# Reshaping a nanobody against a Porphyromonas PqqD family protein

The target, a PqqD family protein from Porphyromonas or one domain of it: MRVKDNLSLRKIADEYIMIADVGDHLDYTKAIGLNETAVYLIESVQGKEFDAELWAKLLTERYEVSYEEALADVAKLIDKLREVGILE

The starting nanobody: EVQLQASGGGFVQPGGSLRLSCAASGATLSGSVMGWFRQAPGKEREFVSAIRFLLFPRHYYADSVKGRFTISRDNSKNTVYLQMNSLRAEDTATYYCAWRPLRQPSTDYPYWGQGTQVTVSS

Modelled complex:
């Protein structure tokens, strides 16, 4: 899977808002709120093919969390990103 | 550099409610854990509740408070709340909030707030 090009990312307080590009404009009805950790994962794969295991491994390298917990959180993030049209 | 301020304690009758607050400065909640602990006179400090921030919040409760206490956060204020309902005399204690980065083991909270007293009595 890949992160789409031409995404809008804005920081509001301690969170980030990302909006998917639908053609030549932004769809403000398909925005998603992300924390710093989610933004870190997304930035790690810009312009690259990736899978859930890559992201889970990155989390276990950065934090004292089990691979199982990391993979569960990653799976949930991927589902949300697909819902708003950020993944291809 | 992390500073925590706990507040909202007080005196209540059994069955009453209180809401504690823990405001954090000098730290982001992403990649961290905010925990609540309590200590009654002559007893050891015990875990009450925690909220963990990896990609999504996860909520943890000691068995003695499940169903009565709810931990939550205010994203705009870097603040964590503990809603305490159905209070009992055994909940009387000094309540402390604590913060750790997820890089630290779960048994090692390097930052603690000042306590706030909760007293449940007729």
């Amino acid at each position: 899977m890949r992160v789409k090009d031409n995404l809008s990312l804005r920081k509001i307080a301690d969170e980030y808002i990302m909006i998917a590009d639908v053609g030549d404009h932004l769809d403000y009805t398909k925005a998603i709120g992300l924390n710093e950790t989610a933004v870190y994962l997304i930035e790690s794969v810009q312009g690259k093919e990736f899978d859930a295991e890559l992201w889970a491994k990155l989390l276990t390298e950065r934090y004292e969390v089990s691979y199982e917990e990391a993979l569960a959180d990653v799976a949930k993030l991927i589902d949300k990103l697909r819902e708003v049209g950020i993944l291809e | 550099e992390v500073q925590l301020q706990a507040s909202g304690g007080g005196f209540v009758q059994p069955g009453g409610s209180l809401r504690l607050s823990c405001a954090a400065s000098g730290a982001t909640l992403s990649g961290s854990v905010m925990g609540w602990f309590r200590q009654a006179p002559g007893k050891e400090r015990e875990f009450v509740s925690a909220i963990r921030f990896l990609l999504f919040p996860r909520h943890y409760y000691a068995d003695s408070v499940k169903g009565r206490f709810t931990i939550s956060r205010d994203n705009s204020k870097n603040t964590v709340y503990l809603q305490m309902n159905s209070l009992r005399a055994e909940d009387t204690a000094t309540y402390y909030c604590a913060w750790r980065p997820l890089r630290q083991p779960s048994t090692d909270y390097p930052y603690w707030g000042q306590g706030t007293q909760v007293t449940v009595s007729s």

The site was largely helical, with hydrophobic target residues such as Leu59, Val65 and Leu77 lying among charged ones such as Glu69, Asp73 and Lys80. The binder met it mainly with CDR2, flanked by CDR1 and CDR3. Numbering is sequential along each chain, not an antibody scheme.

Every structure and outcome here was computed, and none of these nanobodies was made or measured. Each mutant was built on the best design so far, the incumbent, and compared with it.

## Leu55Ser and Leu102Trp

This pair ranked far lower than the starting design. In CDR2, Leu55 had nestled among target residues including Leu41, Val74 and Leu77, while Leu102 in CDR3 lay against the target's Tyr63 and Val65. The mutant could not be docked reliably. Serine may have left a hydrophobic hollow unfilled, or tryptophan may have been too bulky.

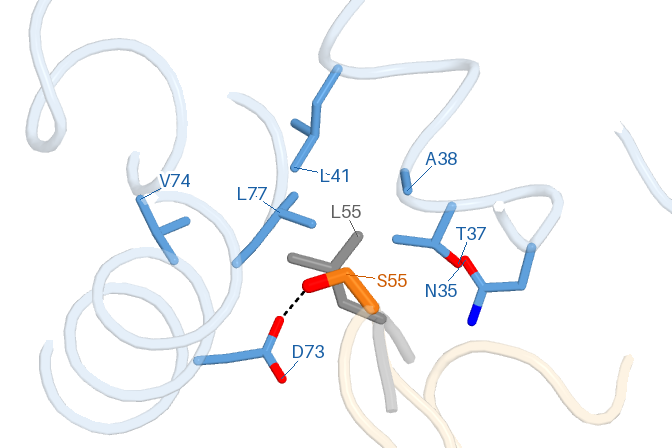
Leu55Ser near Leu41, Val74 and Leu77, with the old side chain gray, the new one orange and target residues blue. The close-ups each come from a single predicted structure, whose polar contacts are dashed; the text follows the consensus of the predictions, so the two can differ.

## Ser30Arg and Ser106Pro

The modelled interface deteriorated with these substitutions. Ser30 in CDR1 had hydrogen-bonded to the side chain and backbone of target Thr37, whereas the much longer arginine leaned on target Tyr63. Position 106 in CDR3 had no lasting contact either way, though proline could have altered the loop.

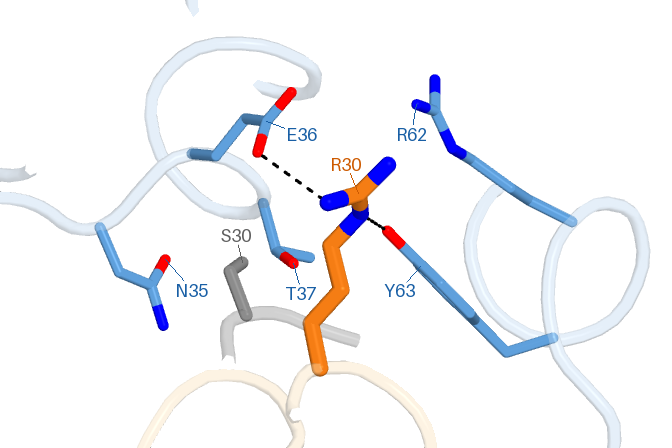
Ser30Arg near target Thr37 and Tyr63.

## Arg52His and Phe56Asn

Together, these CDR2 substitutions left the ranking about level. Histidine lost Arg52's salt bridge to target Glu69. Asparagine gave up Phe56's packing on the target's Lys76, Leu77 and Lys80 but hydrogen-bonded to Asp73. A new salt bridge from binder Arg100 to target Glu64 may have helped compensate.

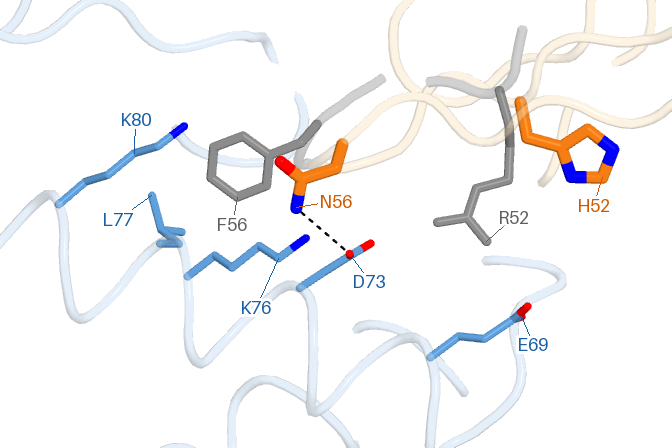
Arg52His and Phe56Asn with target Glu69, Asp73 and Lys80.

## Arg52Lys, Phe56Tyr and Leu102Asn

This mutant ranked alongside the incumbent. Lys52 moved the salt bridge from target Glu69 to Glu64, and Tyr56 kept some ring packing while hydrogen-bonding to target Leu77's backbone. Asn102 lost leucine's packing but still bonded to the backbone of target Glu64. Polar gains plausibly offset hydrophobic losses.

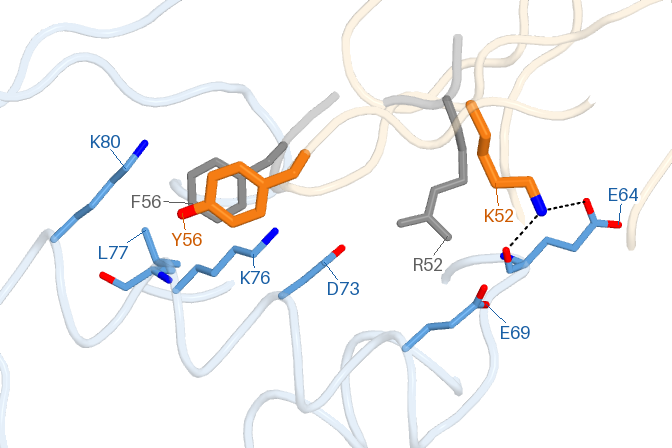
Arg52Lys and Phe56Tyr with target Glu64, Glu69 and Leu77.

## Thr28Val, Leu54Phe and Leu55Ile

These substitutions were predicted to destabilize the complex. Position 28 in CDR1 only grazed the target. Phe54 kept leucine's contacts with the target's Leu59, Tyr63 and Val65 and added Ala70, while Ile55 no longer reached Ala38, Leu41 or Leu59. The larger ring may have shifted CDR2, but the three effects could not be separated.

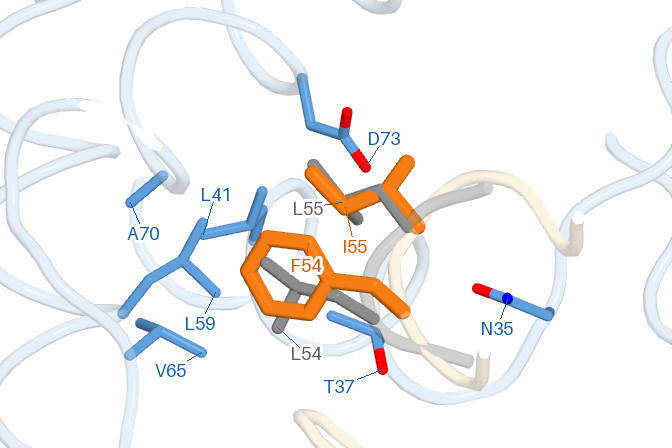
Leu54Phe and Leu55Ile among target Leu41, Leu59, Val65 and Ala70.

## Phe56Asp

On its own, Phe56Asp made little difference to the ranking. Aspartate exchanged the ring's packing for a salt bridge with target Lys80, and binder Leu54 gained a backbone hydrogen bond to target Thr37. In this background, the trade seemed roughly even.

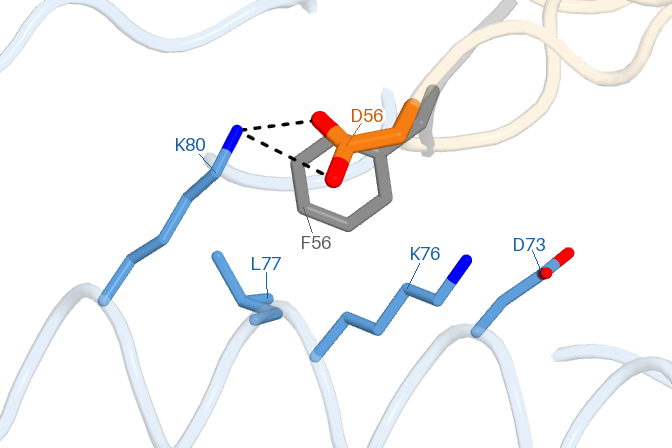
Phe56Asp beside target Asp73 and Lys80.

## Leu54Lys and Leu102Trp

The mutant ranked far lower, and no trustworthy complex emerged. Both leucines had rested on the target's Tyr63 and Val65. Lysine brought a charge to that hydrophobic surface and tryptophan brought bulk, so either could have been responsible.

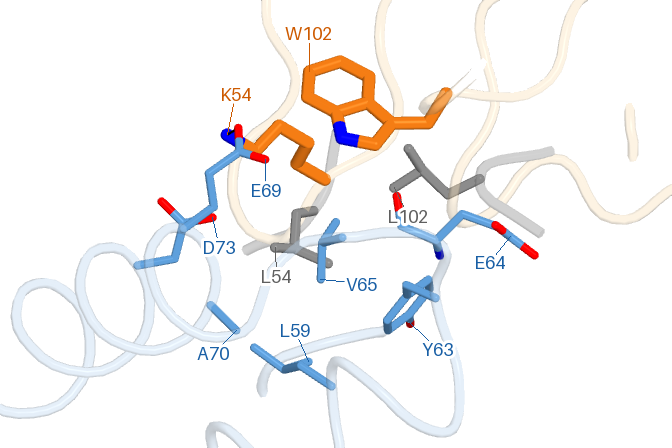
Leu54Lys and Leu102Trp around target Leu59, Tyr63 and Val65.

## Gly31Thr, Phe53Trp and Gln104Tyr

The modelled interface improved, and this mutant became the incumbent. Gly31 in CDR1 had only brushed the target. Threonine, offering both a hydroxyl and a methyl group, hydrogen-bonded to target Glu36 and packed against Thr37 and Tyr63, although binder Ser30 lost its bonds to Thr37. Trp53 in CDR2 and Tyr104 in CDR3 made only glancing contact. Thr31 was the most visible change, but the credit belonged to the group.

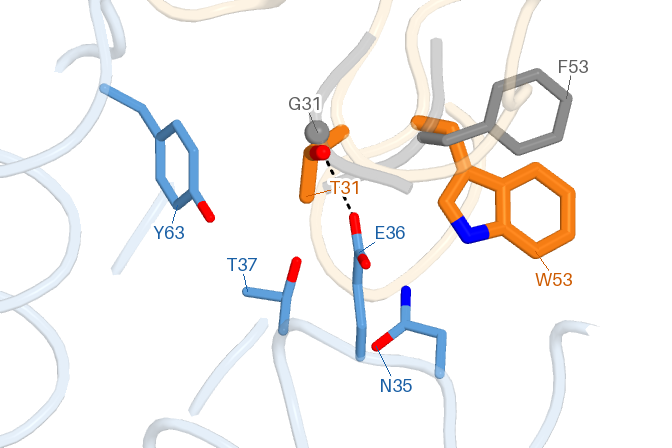
Gly31Thr and Phe53Trp near target Asn35, Glu36, Thr37 and Tyr63.

## Leu55Ile

Alone on the new incumbent, Leu55Ile was predicted to stabilize the complex and was carried forward. Isoleucine kept the packing on the target's Thr37, Asp73, Val74 and Leu77 but lost Ala38 and Leu41. Around it, hydrogen bonds formed from binder Ser30 to target Asn35, Thr31 to Thr37, and Arg52 to Glu64's backbone. Branching closer to the backbone may have seated the loops better, a benefit not seen in the earlier mutant that also carried Val28 and Phe54.

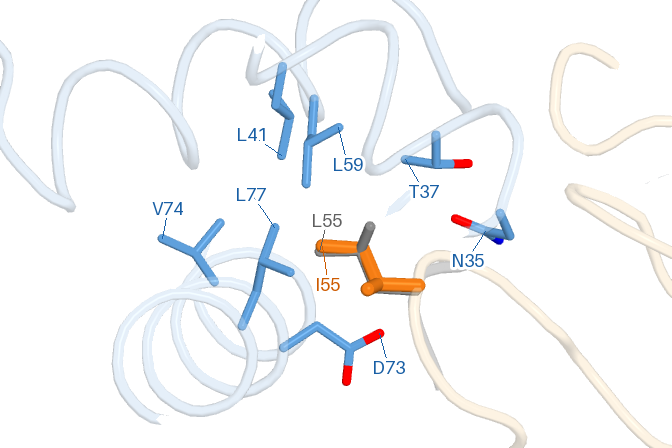
Leu55Ile among target Thr37, Leu41, Val74 and Leu77.

## Thr31Gly, Trp53Leu and Ile55Leu

With these three substitutions, the modelled interface deteriorated sharply. Gly31 lost the hydrogen bond to target Thr37, and Leu53 scarcely reached target Asn35, where tryptophan had come to pack. Leu55 regained its broader contacts, yet the recently formed hydrogen bonds from binder Ser30 and Arg52 vanished. Touching more of the target at position 55 was evidently not enough.

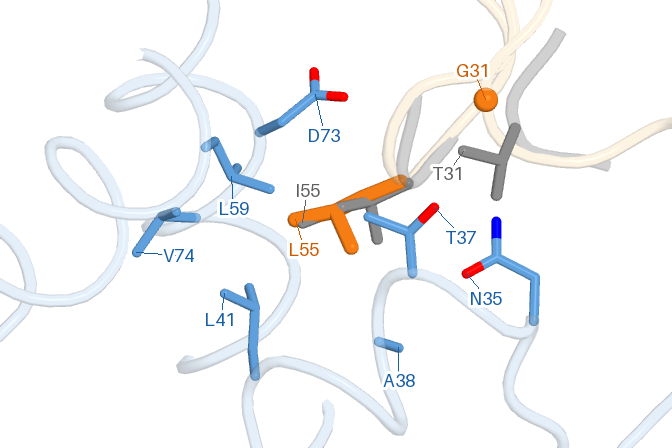
Thr31Gly and Ile55Leu with target Asn35, Thr37 and Leu41.

## Thr31Ala

Thr31Ala ranked lower. Alanine still packed on target Tyr63 but could not hydrogen-bond to Thr37, and binder Ser30 let go of target Asn35. This single substitution suggested that threonine's hydroxyl helped hold CDR1 in place.

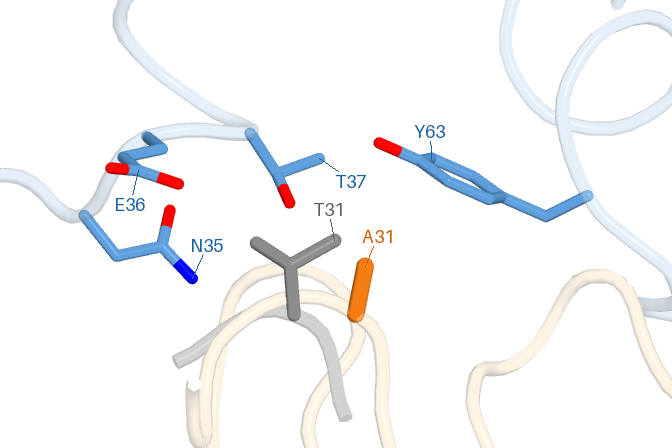
Thr31Ala beside target Asn35, Thr37 and Tyr63.

## Leu54Lys and Phe56Gln

This pair was predicted to destabilize the complex severely, leaving no dependable pose. Leu54 had covered the target's Leu59, Tyr63 and Val65, and Phe56 had lain along Lys76, Leu77 and Lys80. Making both polar probably stripped CDR2 of much of its hydrophobic grip.

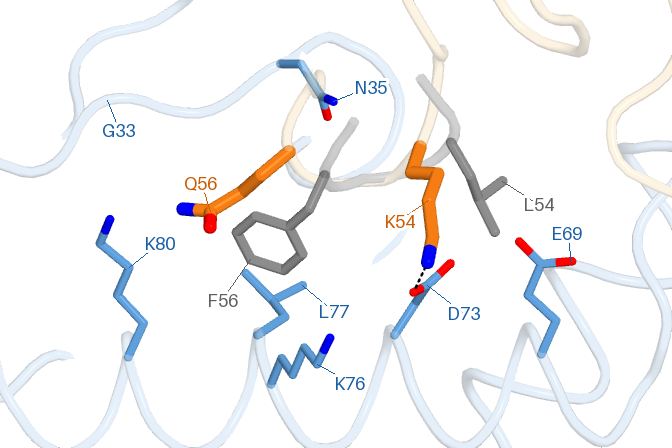
Leu54Lys and Phe56Gln near target Asn35, Asp73 and Leu77.

## Trp53Gln and Pro105Lys

This mutant ranked higher and took over as the incumbent. Gln53 gave up tryptophan's packing on target Asn35. In CDR3, where Pro105 had hardly met the target, lysine packed on target Tyr63 and hydrogen-bonded to the backbones of Thr60 and Tyr63. Binder Arg52 and Arg100 also gained salt bridges to target Glu64. Lysine's long reach and amino group suit backbone carbonyls at a helix end, a plausible explanation, though neither substitution was tried alone.

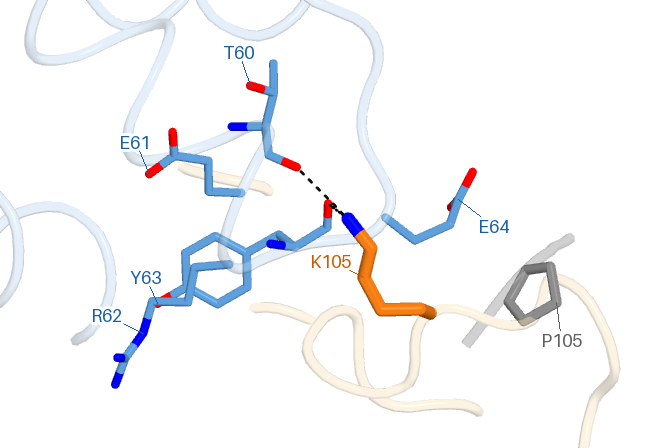
Pro105Lys near target Thr60, Tyr63 and Glu64, with the old binder laid onto the new pose.

## Thr28Lys

The ranking barely moved with Thr28Lys, which was not kept. Threonine had made no persistent contact. Lysine formed a salt bridge with target Glu36 and packed on Asp14, but also approached the target's Lys11, so attraction and repulsion may have cancelled.

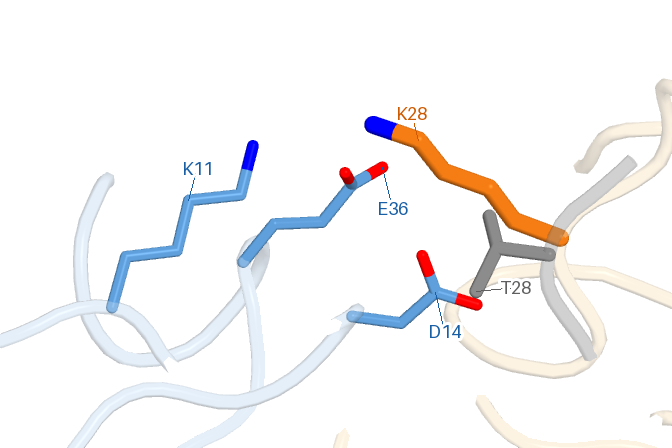
Thr28Lys among target Lys11, Asp14 and Glu36.

## Thr28Ser and Leu102Asp

A large drop in rank followed these substitutions. Position 28 stayed clear of the target. Asp102 still touched target Tyr63 but lost the backbone hydrogen bond to Glu64, and binder Arg52 lost its salt bridge to that glutamate. Since neutral asparagine had been tolerated at 102 in an earlier combination, a negative charge beside Glu64 was the likelier cause.

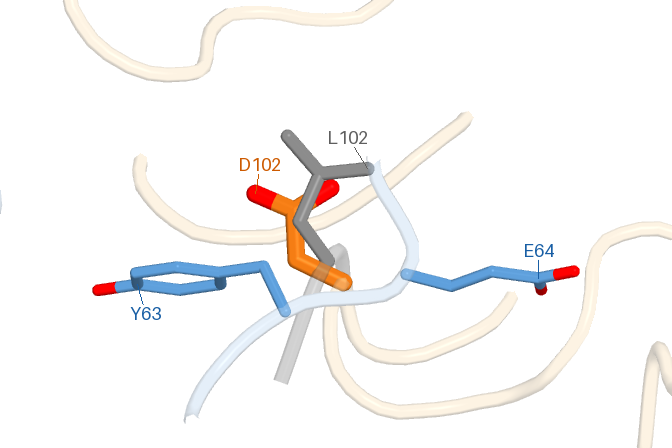
Leu102Asp beside target Tyr63 and Glu64.

## Leu54Lys

By itself, Leu54Lys ranked far lower and could not be placed convincingly on the target. Leucine had been enclosed by target residues including Leu59, Tyr63, Val65 and Ala70, where burying a charge would be costly. This substitution could have accounted for the poor showing of both earlier pairs that contained it.

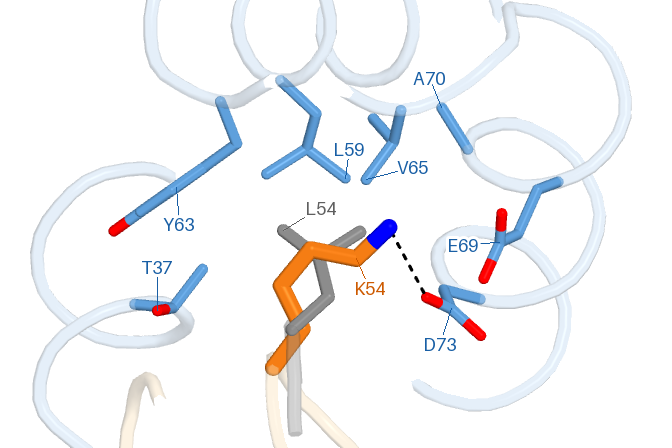
Leu54Lys among target Leu59, Tyr63, Val65 and Ala70.

## Leu54Asp

The opposite charge was also predicted to destabilize the complex greatly, again with no credible pose. Aspartate offered little to the hydrophobic patch that leucine had filled, and the target's acidic Glu69 and Asp73 lay nearby. The patch appeared to reject charge of either sign.

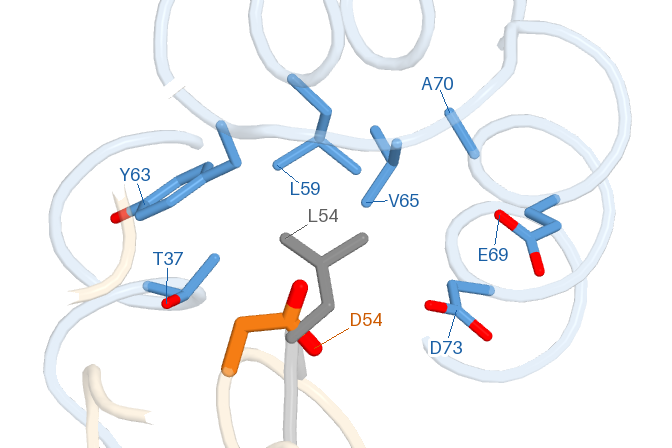
Leu54Asp near target Leu59, Val65, Glu69 and Asp73.

## Phe56Glu

The modelled interface deteriorated markedly with Phe56Glu. Glutamate formed a salt bridge with target Lys80 but lost the ring's packing and the backbone hydrogen bond to target Asp73. Binder Thr31 and Arg52 also lost their bonds to target Thr37 and Glu64, respectively. Aspartate had made a similar trade without penalty in the starting design, so the revised interface may have depended more on the ring.

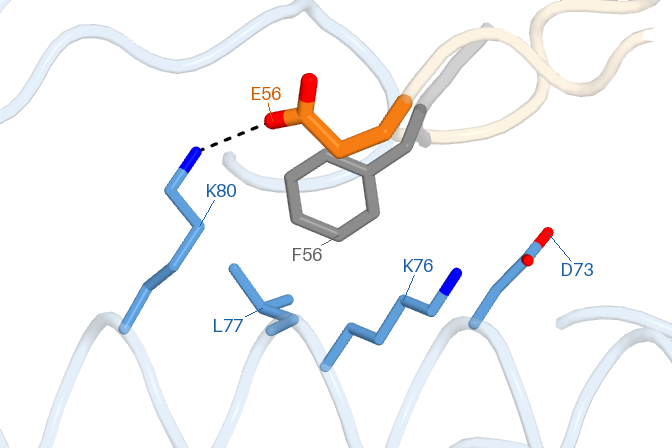
Phe56Glu beside target Asp73, Lys76, Leu77 and Lys80.

## Phe56Gly

Phe56Gly ranked far below the incumbent. Glycine merely grazed target Asp73, and the same bonds from binder Thr31 and Arg52 disappeared. Seeing those losses without an added charge suggested that, in this background, the ring helped position the whole binder.

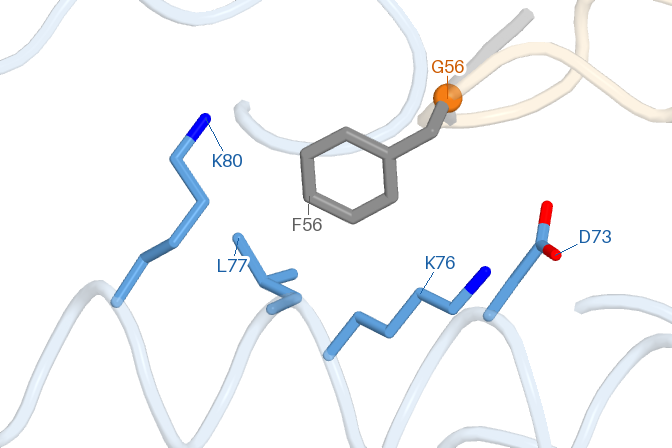
Phe56Gly beside target Asp73, Lys76, Leu77 and Lys80.

## What this target wants from a binder

The best design was the incumbent that emerged from Trp53Gln and Pro105Lys: EVQLQASGGGFVQPGGSLRLSCAASGATLSTSVMGWFRQAPGKEREFVSAIRQLIFPRHYYADSVKGRFTISRDNSKNTVYLQMNSLRAEDTATYYCAWRPLRYKSTDYPYWGQGTQVTVSS

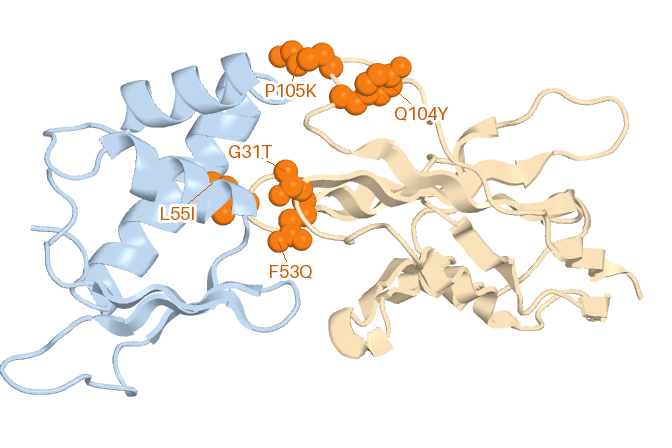
The whole final complex, with the target pale blue, the binder pale orange and side chains that differ from the start as orange spheres.

It ranked far higher than the start, with a confidently predicted interface, and carried Gly31Thr, Phe53Gln, Leu55Ile, Gln104Tyr and Pro105Lys.

The predictions favor a hydrophobic core in CDR2: leucine at 54 against the target's Leu59, Tyr63 and Val65, isoleucine at 55 against Thr37 and Leu77, and phenylalanine at 56 along Lys76, Leu77 and Lys80. Around that core, they favor small hydroxyl-bearing side chains at binder positions 30 and 31, facing target Asn35 and Thr37. In the best model, binder arginines at 52, 58 and 100 met the target's acidic Glu64, Glu69 and Asp73, while Leu102 and Lys105 packed on Tyr63 and hydrogen-bonded to the nearby target backbone. Binder positions 28, 53 and 104 showed no clear preference.

The predictions argue against charge at 54, against shrinking Thr31, and probably against an acidic residue at 102. They also argue against removing the ring at 56 from the final design, even though the starting design tolerated its loss.